# Reading a Greasy Groove: A Minibinder Against a Bifunctional Nuclease Family Protein

Near the tail end of this target, a phenylalanine sits on a short helix with its ring open to a partner. The target is a bacterial bifunctional nuclease family protein, and the binder is an 83-residue helical minibinder. Structures and outcomes alike are computed: each verdict on binding is a forecast drawn from a modelled interface, not a measurement.

Target sequence: MIEVFVSGLAFDTLSKAPVILLREIDGSRILPIWIGPNEAAVIALELSGVSYKRPLTHDLMKSVLNGFNAKLQKIVVSSLKDNTYYAKFYIQADEISIIEIDARPSDSVAMALKMKAPIFISDELNNSLIDFIPPSDDEPSEDDSFTDPMDLKSRLRNIKPEDFGNYNL

Starting binder: QSNSDLITMIIIILLYAYLFGGSFDPDDLKYLLLQLAEKHPDQREEIIKVLEEIEKELEKVAGEDEKFSEIVEIIREVLKELR

That phenylalanine is F164. In the starting model, four binder residues rest against it: I12, L15 and L19 from helix 1, and L58 from helix 3. Around it the target offers more greasy surface (F11, P18, P37, P161), then a helix lined with small residues (A40, A41, A44), and finally a more polar loop running from G49 to K53. Helix 1 of the binder covers most of the greasy part, while helix 2 faces the loop. Each mutant below is compared with the incumbent, the best design so far, and its mutations are kept only if it takes that place.

1. The first mutant combined T to L at position 8 with Y to F at position 16, both on helix 1. T8 only grazed the target's I159 and P161. Y16 lay against F11, P18 and P37, and its side chain hydrogen-bonded to the backbone of K16. With both mutations made, the binder is predicted to bind the target far worse, so the incumbent stayed. L8 settled on P161, but F16 kept only F11. Phenylalanine has no hydroxyl, so the hydrogen bond had to go, which may be part of the cost; the pair cannot be separated.

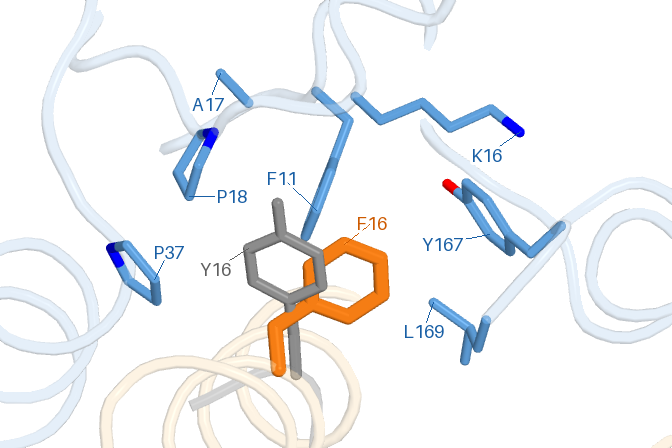
Y to F at position 16, with the old side chain in gray, the new one in orange and target residues including F11, K16, P18 and P37 in blue. Here and below, any dashes link polar atoms that lie close in one sampled model; some don't hold up in repeat predictions, and the text doesn't count them.

2. The next mutant carried T to F at position 8 and Q to M at position 35. T8 had its slight brush with I159 and P161, and Q35, on helix 2, had a similarly light touch on V50. Next to the incumbent, this variant is predicted to bind the target worse, and it was dropped. Both new side chains gained firmer greasy contacts, F8 with I159 and M35 with V50. The contacts therefore don't explain the loss.

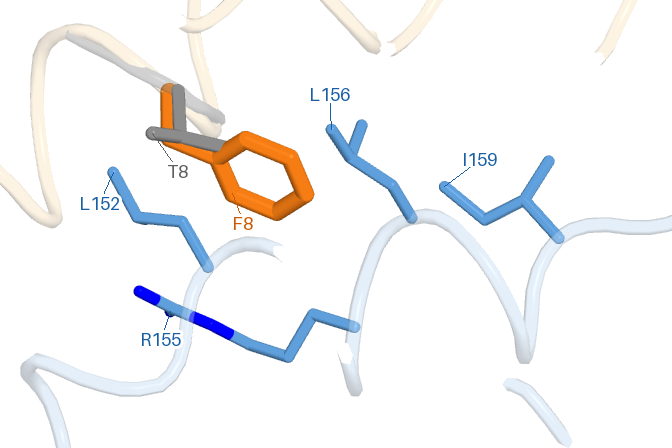
T to F at position 8, with the old binder laid onto the new pose and the target's L152, R155, L156 and I159 drawn.

3. Here E became S at position 53 on helix 3, and F became D at position 68 on helix 4. E53 rested on the target's P161, while F68 lightly met L169. The prediction for the pair: it seems to hurt binding, and the incumbent held. S53 still sat against P161, but D68 had no lasting contact. A charged side chain is a poor match for a leucine, which may have contributed, though the two mutations were not tested apart.

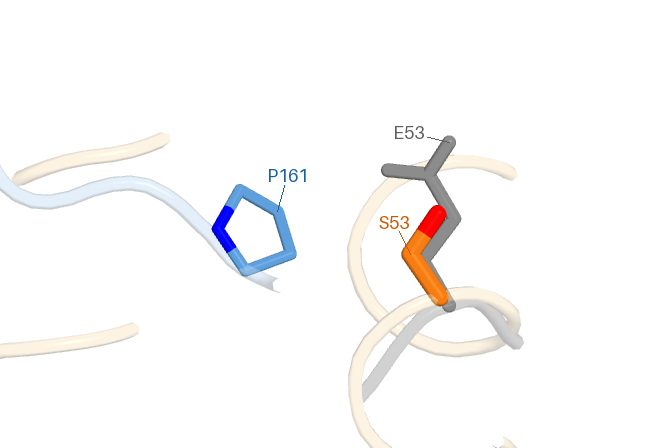
E to S at position 53, beside the target's P161.

4. Three mutations came together: M to W at position 9, L to M at position 15 and K to I at position 39. M9 had covered the target's L9, L15 had covered F164, and K39, at the end of helix 2, had lain along G49. If these are made, the binder is predicted to bind the target far worse, so none was kept. Yet W9 reached L9, A10, N158 and I159, M15 stayed on F164, and I39 touched both G49 and V50. The binder's D28 even gained a salt bridge with R54. Nothing in these contacts accounts for the drop.

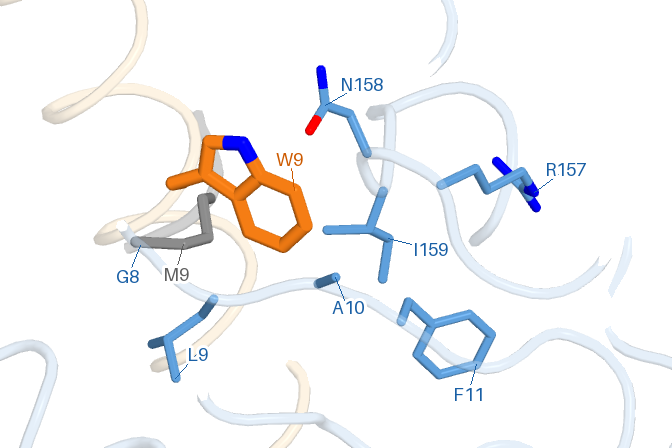
M to W at position 9, near the target's L9, A10, N158 and I159.

5. This mutant had Q to H at position 1, Y to M at position 16 and L to K at position 58. Q1 merely skimmed R23, Y16 held its greasy trio and the K16 backbone, and L58 rested on F164. Next to the incumbent, the variant is predicted to bind the target worse, and it was set aside. H1 skimmed S7, and K58 stayed against F164. M16 managed only faint contact with P37, I159 and F164, and neighboring A17 lost P37. Methionine offers neither an aromatic ring nor a hydroxyl, a plausible reason for the weaker hold at position 16.

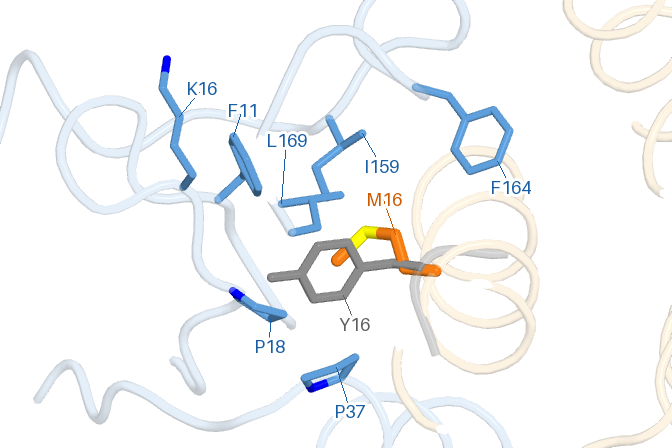
Y to M at position 16, with the target's F11, K16, P18, P37, I159 and F164 among the residues drawn.

6. Two isoleucines on helix 1 became valines, I to V at positions 10 and 13, and D became E at position 28 on helix 2. I10 sat on A44 and S48; I13 on P18, A40 and A44. D28 contacted Y52, hydrogen-bonded to it and formed a salt bridge with K53. The prediction for this trio: it seems to help binding, and all three mutations were carried forward. V10 kept both its contacts and V13 kept the two alanines, but E28 only grazed Y52. The binder also shifted in its pose, bringing L6 onto L47 and Q35 onto V50, with a side-chain hydrogen bond from Q35 to the backbone of S51. K39 let go of G49. Smaller side chains may suit the alanine-lined helix, but the trio was tested only as a set.

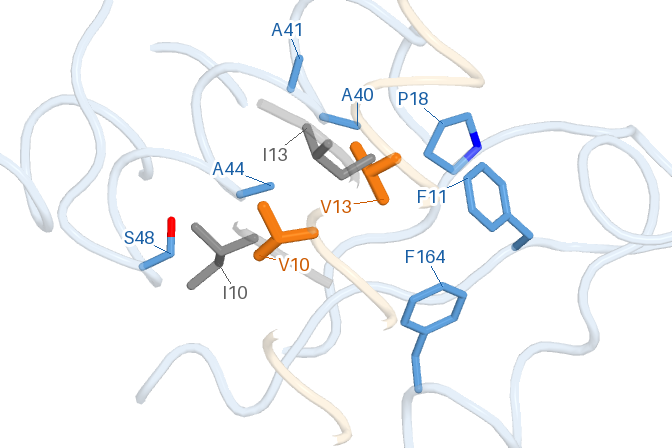
I to V at positions 10 and 13, facing the target's A40, A41, A44 and S48.

7. On the new incumbent, L became Y at position 15, G became H at position 22 and S became Y at position 23. In the shifted pose L15 had no lasting contact, G22 grazed N38, and S23 hydrogen-bonded to N38. With these mutations made, the binder is predicted to bind the target far worse, and the incumbent stayed. Y15 reached F164 and the backbone of H22 bonded to N38, but G21 lost its own backbone bond there, and Y23 touched N38 without a hydrogen bond. Swapping small residues for bulky ones may have disturbed this turn, though Y15 could share the blame.

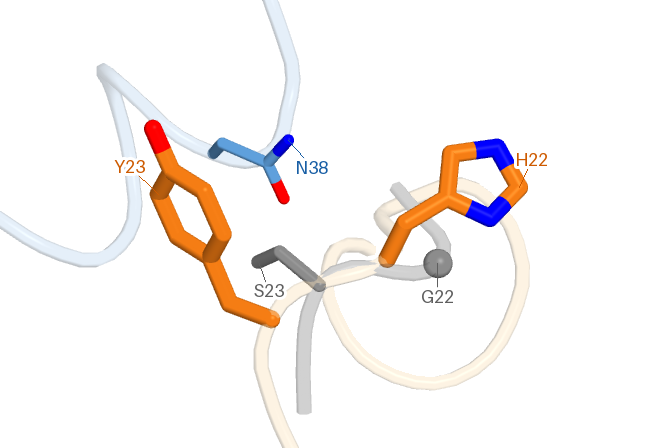
S to Y at position 23 and G to H at position 22, beside the target's N38.

8. Two charges changed next: D to N at position 5 and E to K at position 57. Neither residue had a steady contact in the incumbent. Next to that incumbent, the variant is predicted to bind the target worse, so it went no further. N5 came near D137, and K57 lay along E162, a sensible meeting of opposite charges. T8 also found K160, and I71 found F164, but Y16 lost F11. That lost aromatic contact may have outweighed the gains.

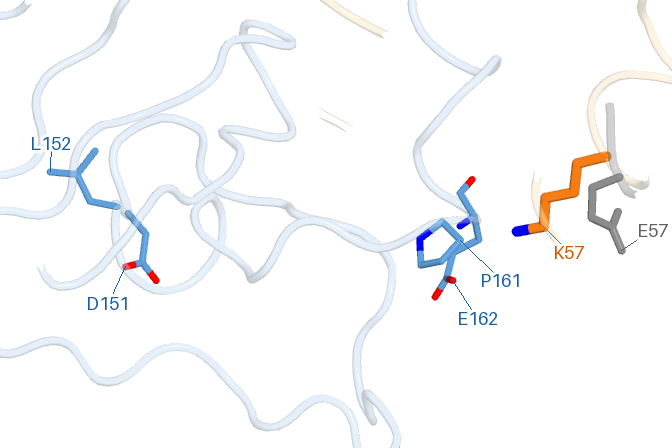
E to K at position 57, with the target's D151, L152, P161 and E162.

9. Helix 1 received three charged residues: V to E at position 10, Y to K at position 16 and L to K at position 19. V10 covered A44 and S48, Y16 held F11, P18, P37 and the K16 backbone, and L19 had no firm partner. The prediction for this set: it seems to hurt binding badly, and the incumbent remained. None of the three new side chains could be placed with confidence, so their contacts are unknown. Charge is costly to bury against greasy surface, which is a reasonable suspicion for positions 10 and 16.

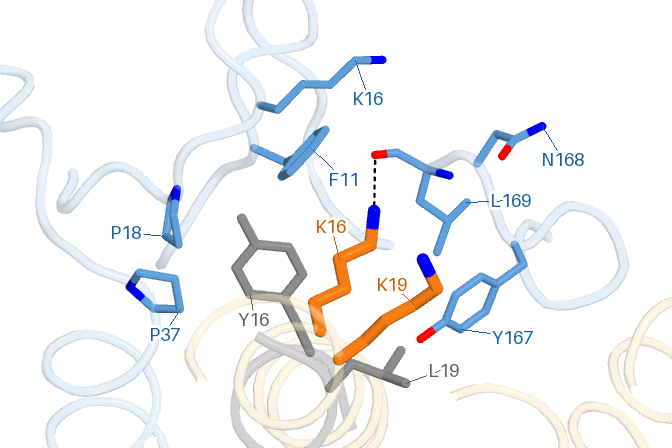
Y to K at position 16 and L to K at position 19, with target residues including F11, K16, P18, P37 and Y167.

10. This mutant paired L to F at position 6 with E to D at position 53. L6 rested on L47, and E53 had no steady contact. With both made, the binder is predicted to bind the target about equally well, which was not enough to replace the incumbent. F6 kept L47 and added S48, D53 met P161, and K39 returned to G49. Both swaps preserve the character of the side chain, greasy for greasy and acid for acid, which fits the small effect.

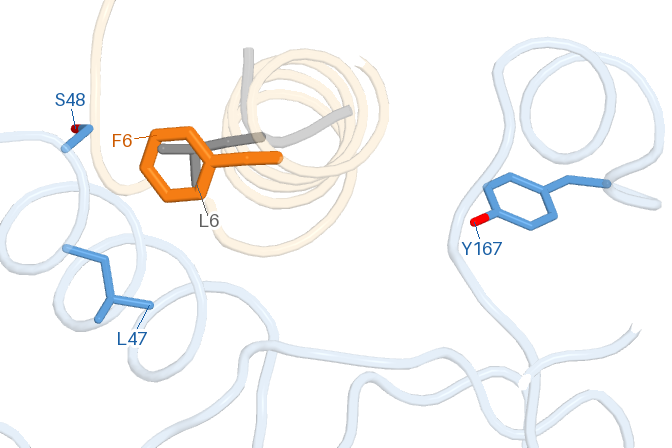
L to F at position 6, near the target's L47, S48 and Y167.

11. F became M at position 20, near the end of helix 1, and L became E at position 36 on helix 2. F20 grazed P37, while L36 sat firmly on V50. Next to the incumbent, this variant is predicted to bind the target far worse, and it was discarded. Both new residues lacked lasting contacts. The pose moved, L6 left L47, and Q35 lost its hydrogen bond to S51. Glutamate's charge is a poor partner for V50, a likely contributor, though F20 changed too.

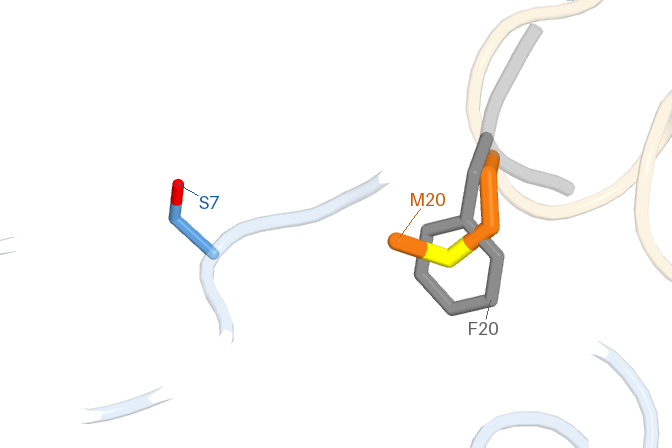
F to M at position 20, with the old binder laid onto the new pose and the target's S7 drawn.

12. Two helix 2 residues facing the loop changed: Y to F at position 31 and Q to Y at position 35. Y31 lay against K53; Q35 touched V50 and hydrogen-bonded to the backbone of S51. The prediction for the pair: it seems to hurt binding by a wide margin, so the incumbent stood. F31 kept K53 and Y35 kept V50, but the bond to S51 vanished. Y16 gained L169 and F68 gained Y167 without rescuing the design. The missing hydrogen bond is the clearest candidate, not a proven cause.

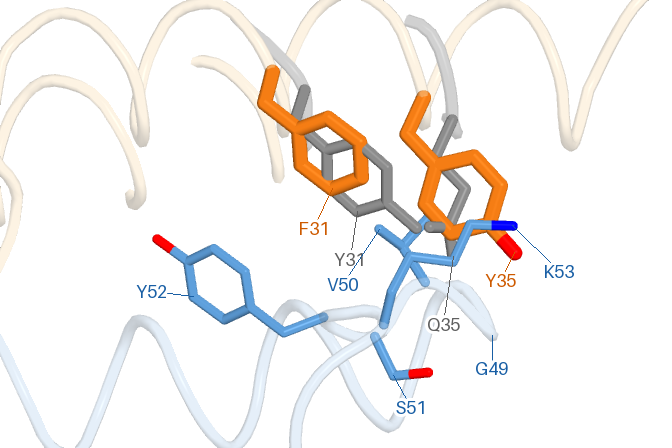
Q to Y at position 35 and Y to F at position 31, along the target's loop from G49 to K53.

13. L became K at position 19 and L became G at position 58. Neither leucine held a lasting contact in the incumbent's pose. If both are made, the binder is predicted to bind the target about equally well, and the incumbent stayed. K19 still lacked a partner, and G58 only brushed F164. Elsewhere T8 met K160, L32 met V50 and F68 met F164. With so little contact to lose, a small effect makes sense. It also hints that K19 was not the main trouble when it appeared beside E10 and K16.

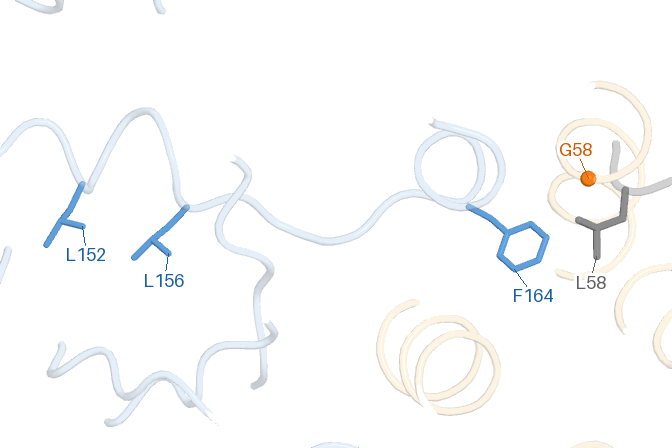
L to G at position 58, near the target's L152, L156 and F164.

14. Two quiet helix 3 positions changed: I to L at position 54 and E to D at position 57. Neither old residue held the target steadily. Next to the incumbent, the variant is predicted to bind the target equally well, or nearly so, and was not adopted. The new residues were just as idle, although the pose shifted and F20 met Y167. Each swap kept its chemical class, greasy or acidic, so little change is unsurprising.

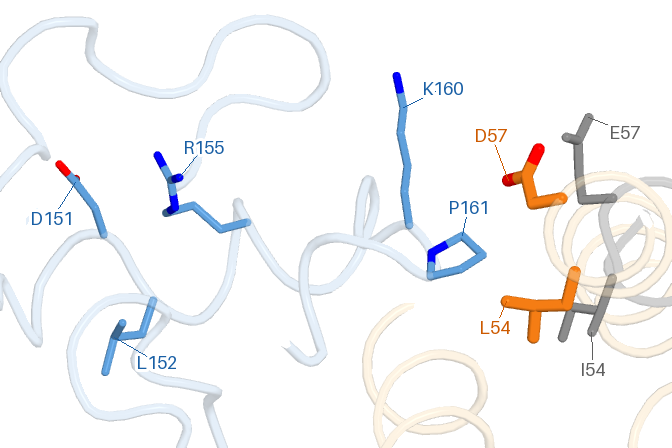
E to D at position 57 and I to L at position 54, with the target's D151, L152, R155, K160 and P161.

15. The same two leucines changed again, this time L to V at position 19 and L to Y at position 58. As before, neither had a firm contact to give up. The prediction for the pair: it seems not to matter for binding, and the incumbent was kept. V19 brushed Y167 and Y58 settled on F164. The pose moved, Y16 traded F11 for F164, and F68 also reached F164. The gains near F164 may simply have been balanced by the loss at F11.

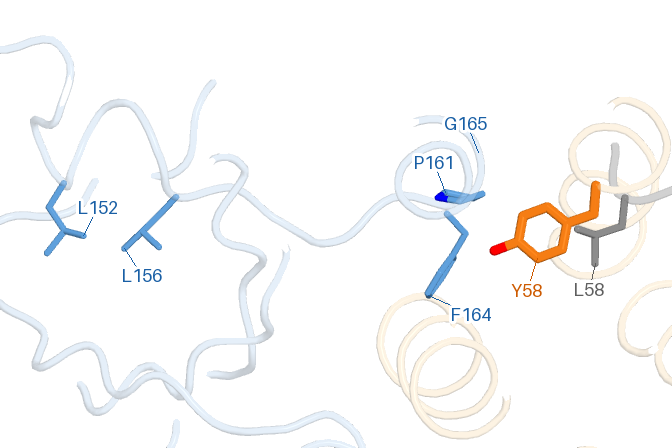
L to Y at position 58, with the target's L152, L156, P161, F164 and G165.

16. Neighbors on helix 1 changed together: L to M at position 15 and Y to L at position 16. L15 was idle, while Y16 held F11, P18, P37 and the K16 backbone. With both made, the binder is predicted to bind the target worse, and neither was kept. M15 reached F164, and L16 turned to F164 and Y167, abandoning all of the tyrosine's former partners. Leucine is greasy but can't form a side-chain hydrogen bond, so a lost polar contact may again be involved.

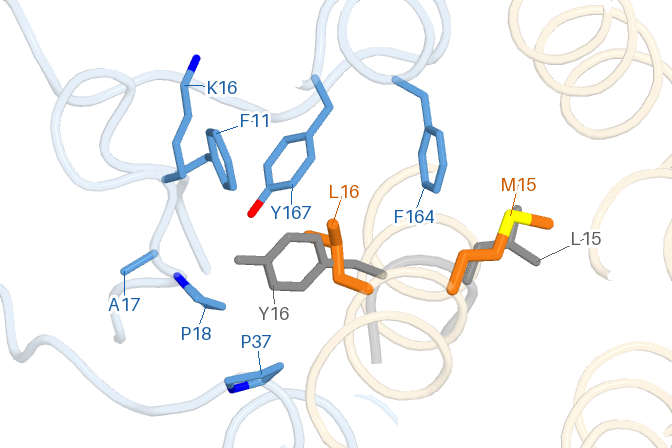
Y to L at position 16 and L to M at position 15, near the target's F11, K16, P18, P37, F164 and Y167.

17. The last mutant had I to R at position 12 and Y to H at position 16. I12 lay against I159 and F164; Y16 had its usual three greasy partners and its bond to K16. Next to the incumbent, this variant is predicted to bind the target better, and both mutations were kept. R12 formed a salt bridge with D137, hydrogen-bonded through its side chain to the backbone of I159 and stayed against I159. H16 gave up the K16 bond but covered F11, P18, P37, I159 and F164. The pose shifted, adding contacts from L14 to A41, F20 to F164 and E57 to P161. Pairing arginine's positive charge with an aspartate is a likely source of the gain, but histidine arrived with it.

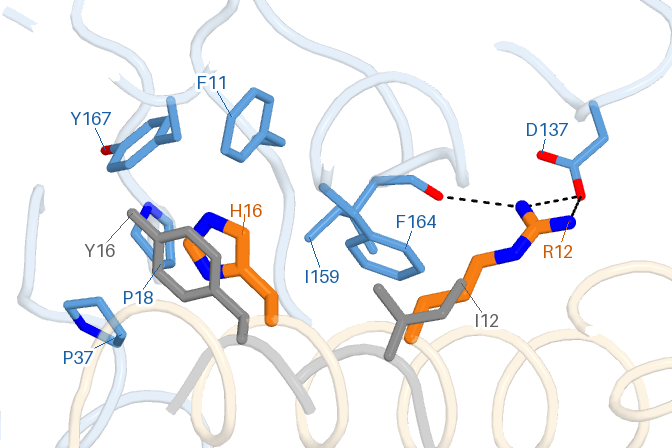
Y to H at position 16 and I to R at position 12, with the target's F11, P18, P37, D137, I159, F164 and Y167.

This last mutant is the overall best, predicted to bind better than the starting design. It carries five mutations: I to V at positions 10 and 13, D to E at position 28, I to R at position 12 and Y to H at position 16.

Final binder: QSNSDLITMVIRVLLHAYLFGGSFDPDELKYLLLQLAEKHPDQREEIIKVLEEIEKELEKVAGEDEKFSEIVEIIREVLKELR

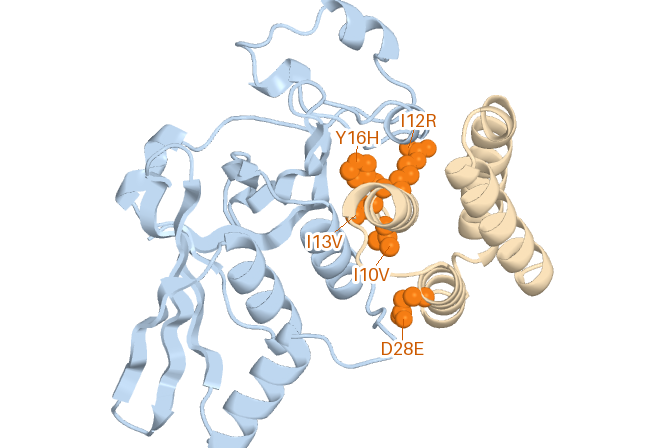
The whole final complex, with the target in pale blue, the binder in pale orange and the side chains that differ from the start as orange spheres.

What does this target want from a binder? The predictions favor a mostly greasy helix 1 with polar groups at chosen points. Position 16 is the most thoroughly tested. It appears to want a ring that also carries a polar group: tyrosine served well and histidine is in the best design, while phenylalanine, methionine, leucine and lysine all appeared in losing mutants. Every one of those had company, so the pattern is suggestive rather than settled.

Position 12 favors arginine, which can reach D137 while staying on I159, though it was tried only alongside H16. Positions 10 and 13 favor compact, greasy valines against A40, A44 and S48; glutamate at position 10 is best avoided. Position 28 accepts glutamate, but its own contribution is unclear.

On helix 2, the predictions favor keeping glutamine at position 35, where it touches V50 and bonds to the backbone of S51, and leucine at position 36, also against V50. Replacements there came with losses, always beside another mutation. Near N38, the small G22 and S23 look safer than bulky substitutes.

Positions 19, 54 and 58 looked forgiving, but they were last tested before the final shift in pose. L19 and L58 now rest on F164, so that freedom may not carry over.

The broader lesson is that more contact isn't always better. Tryptophan at position 9 and phenylalanine at position 8 both gained contacts in mutants predicted to do worse. For this site, the predictions favor matching charge to charge and grease to grease, and keeping the polar contacts that already work.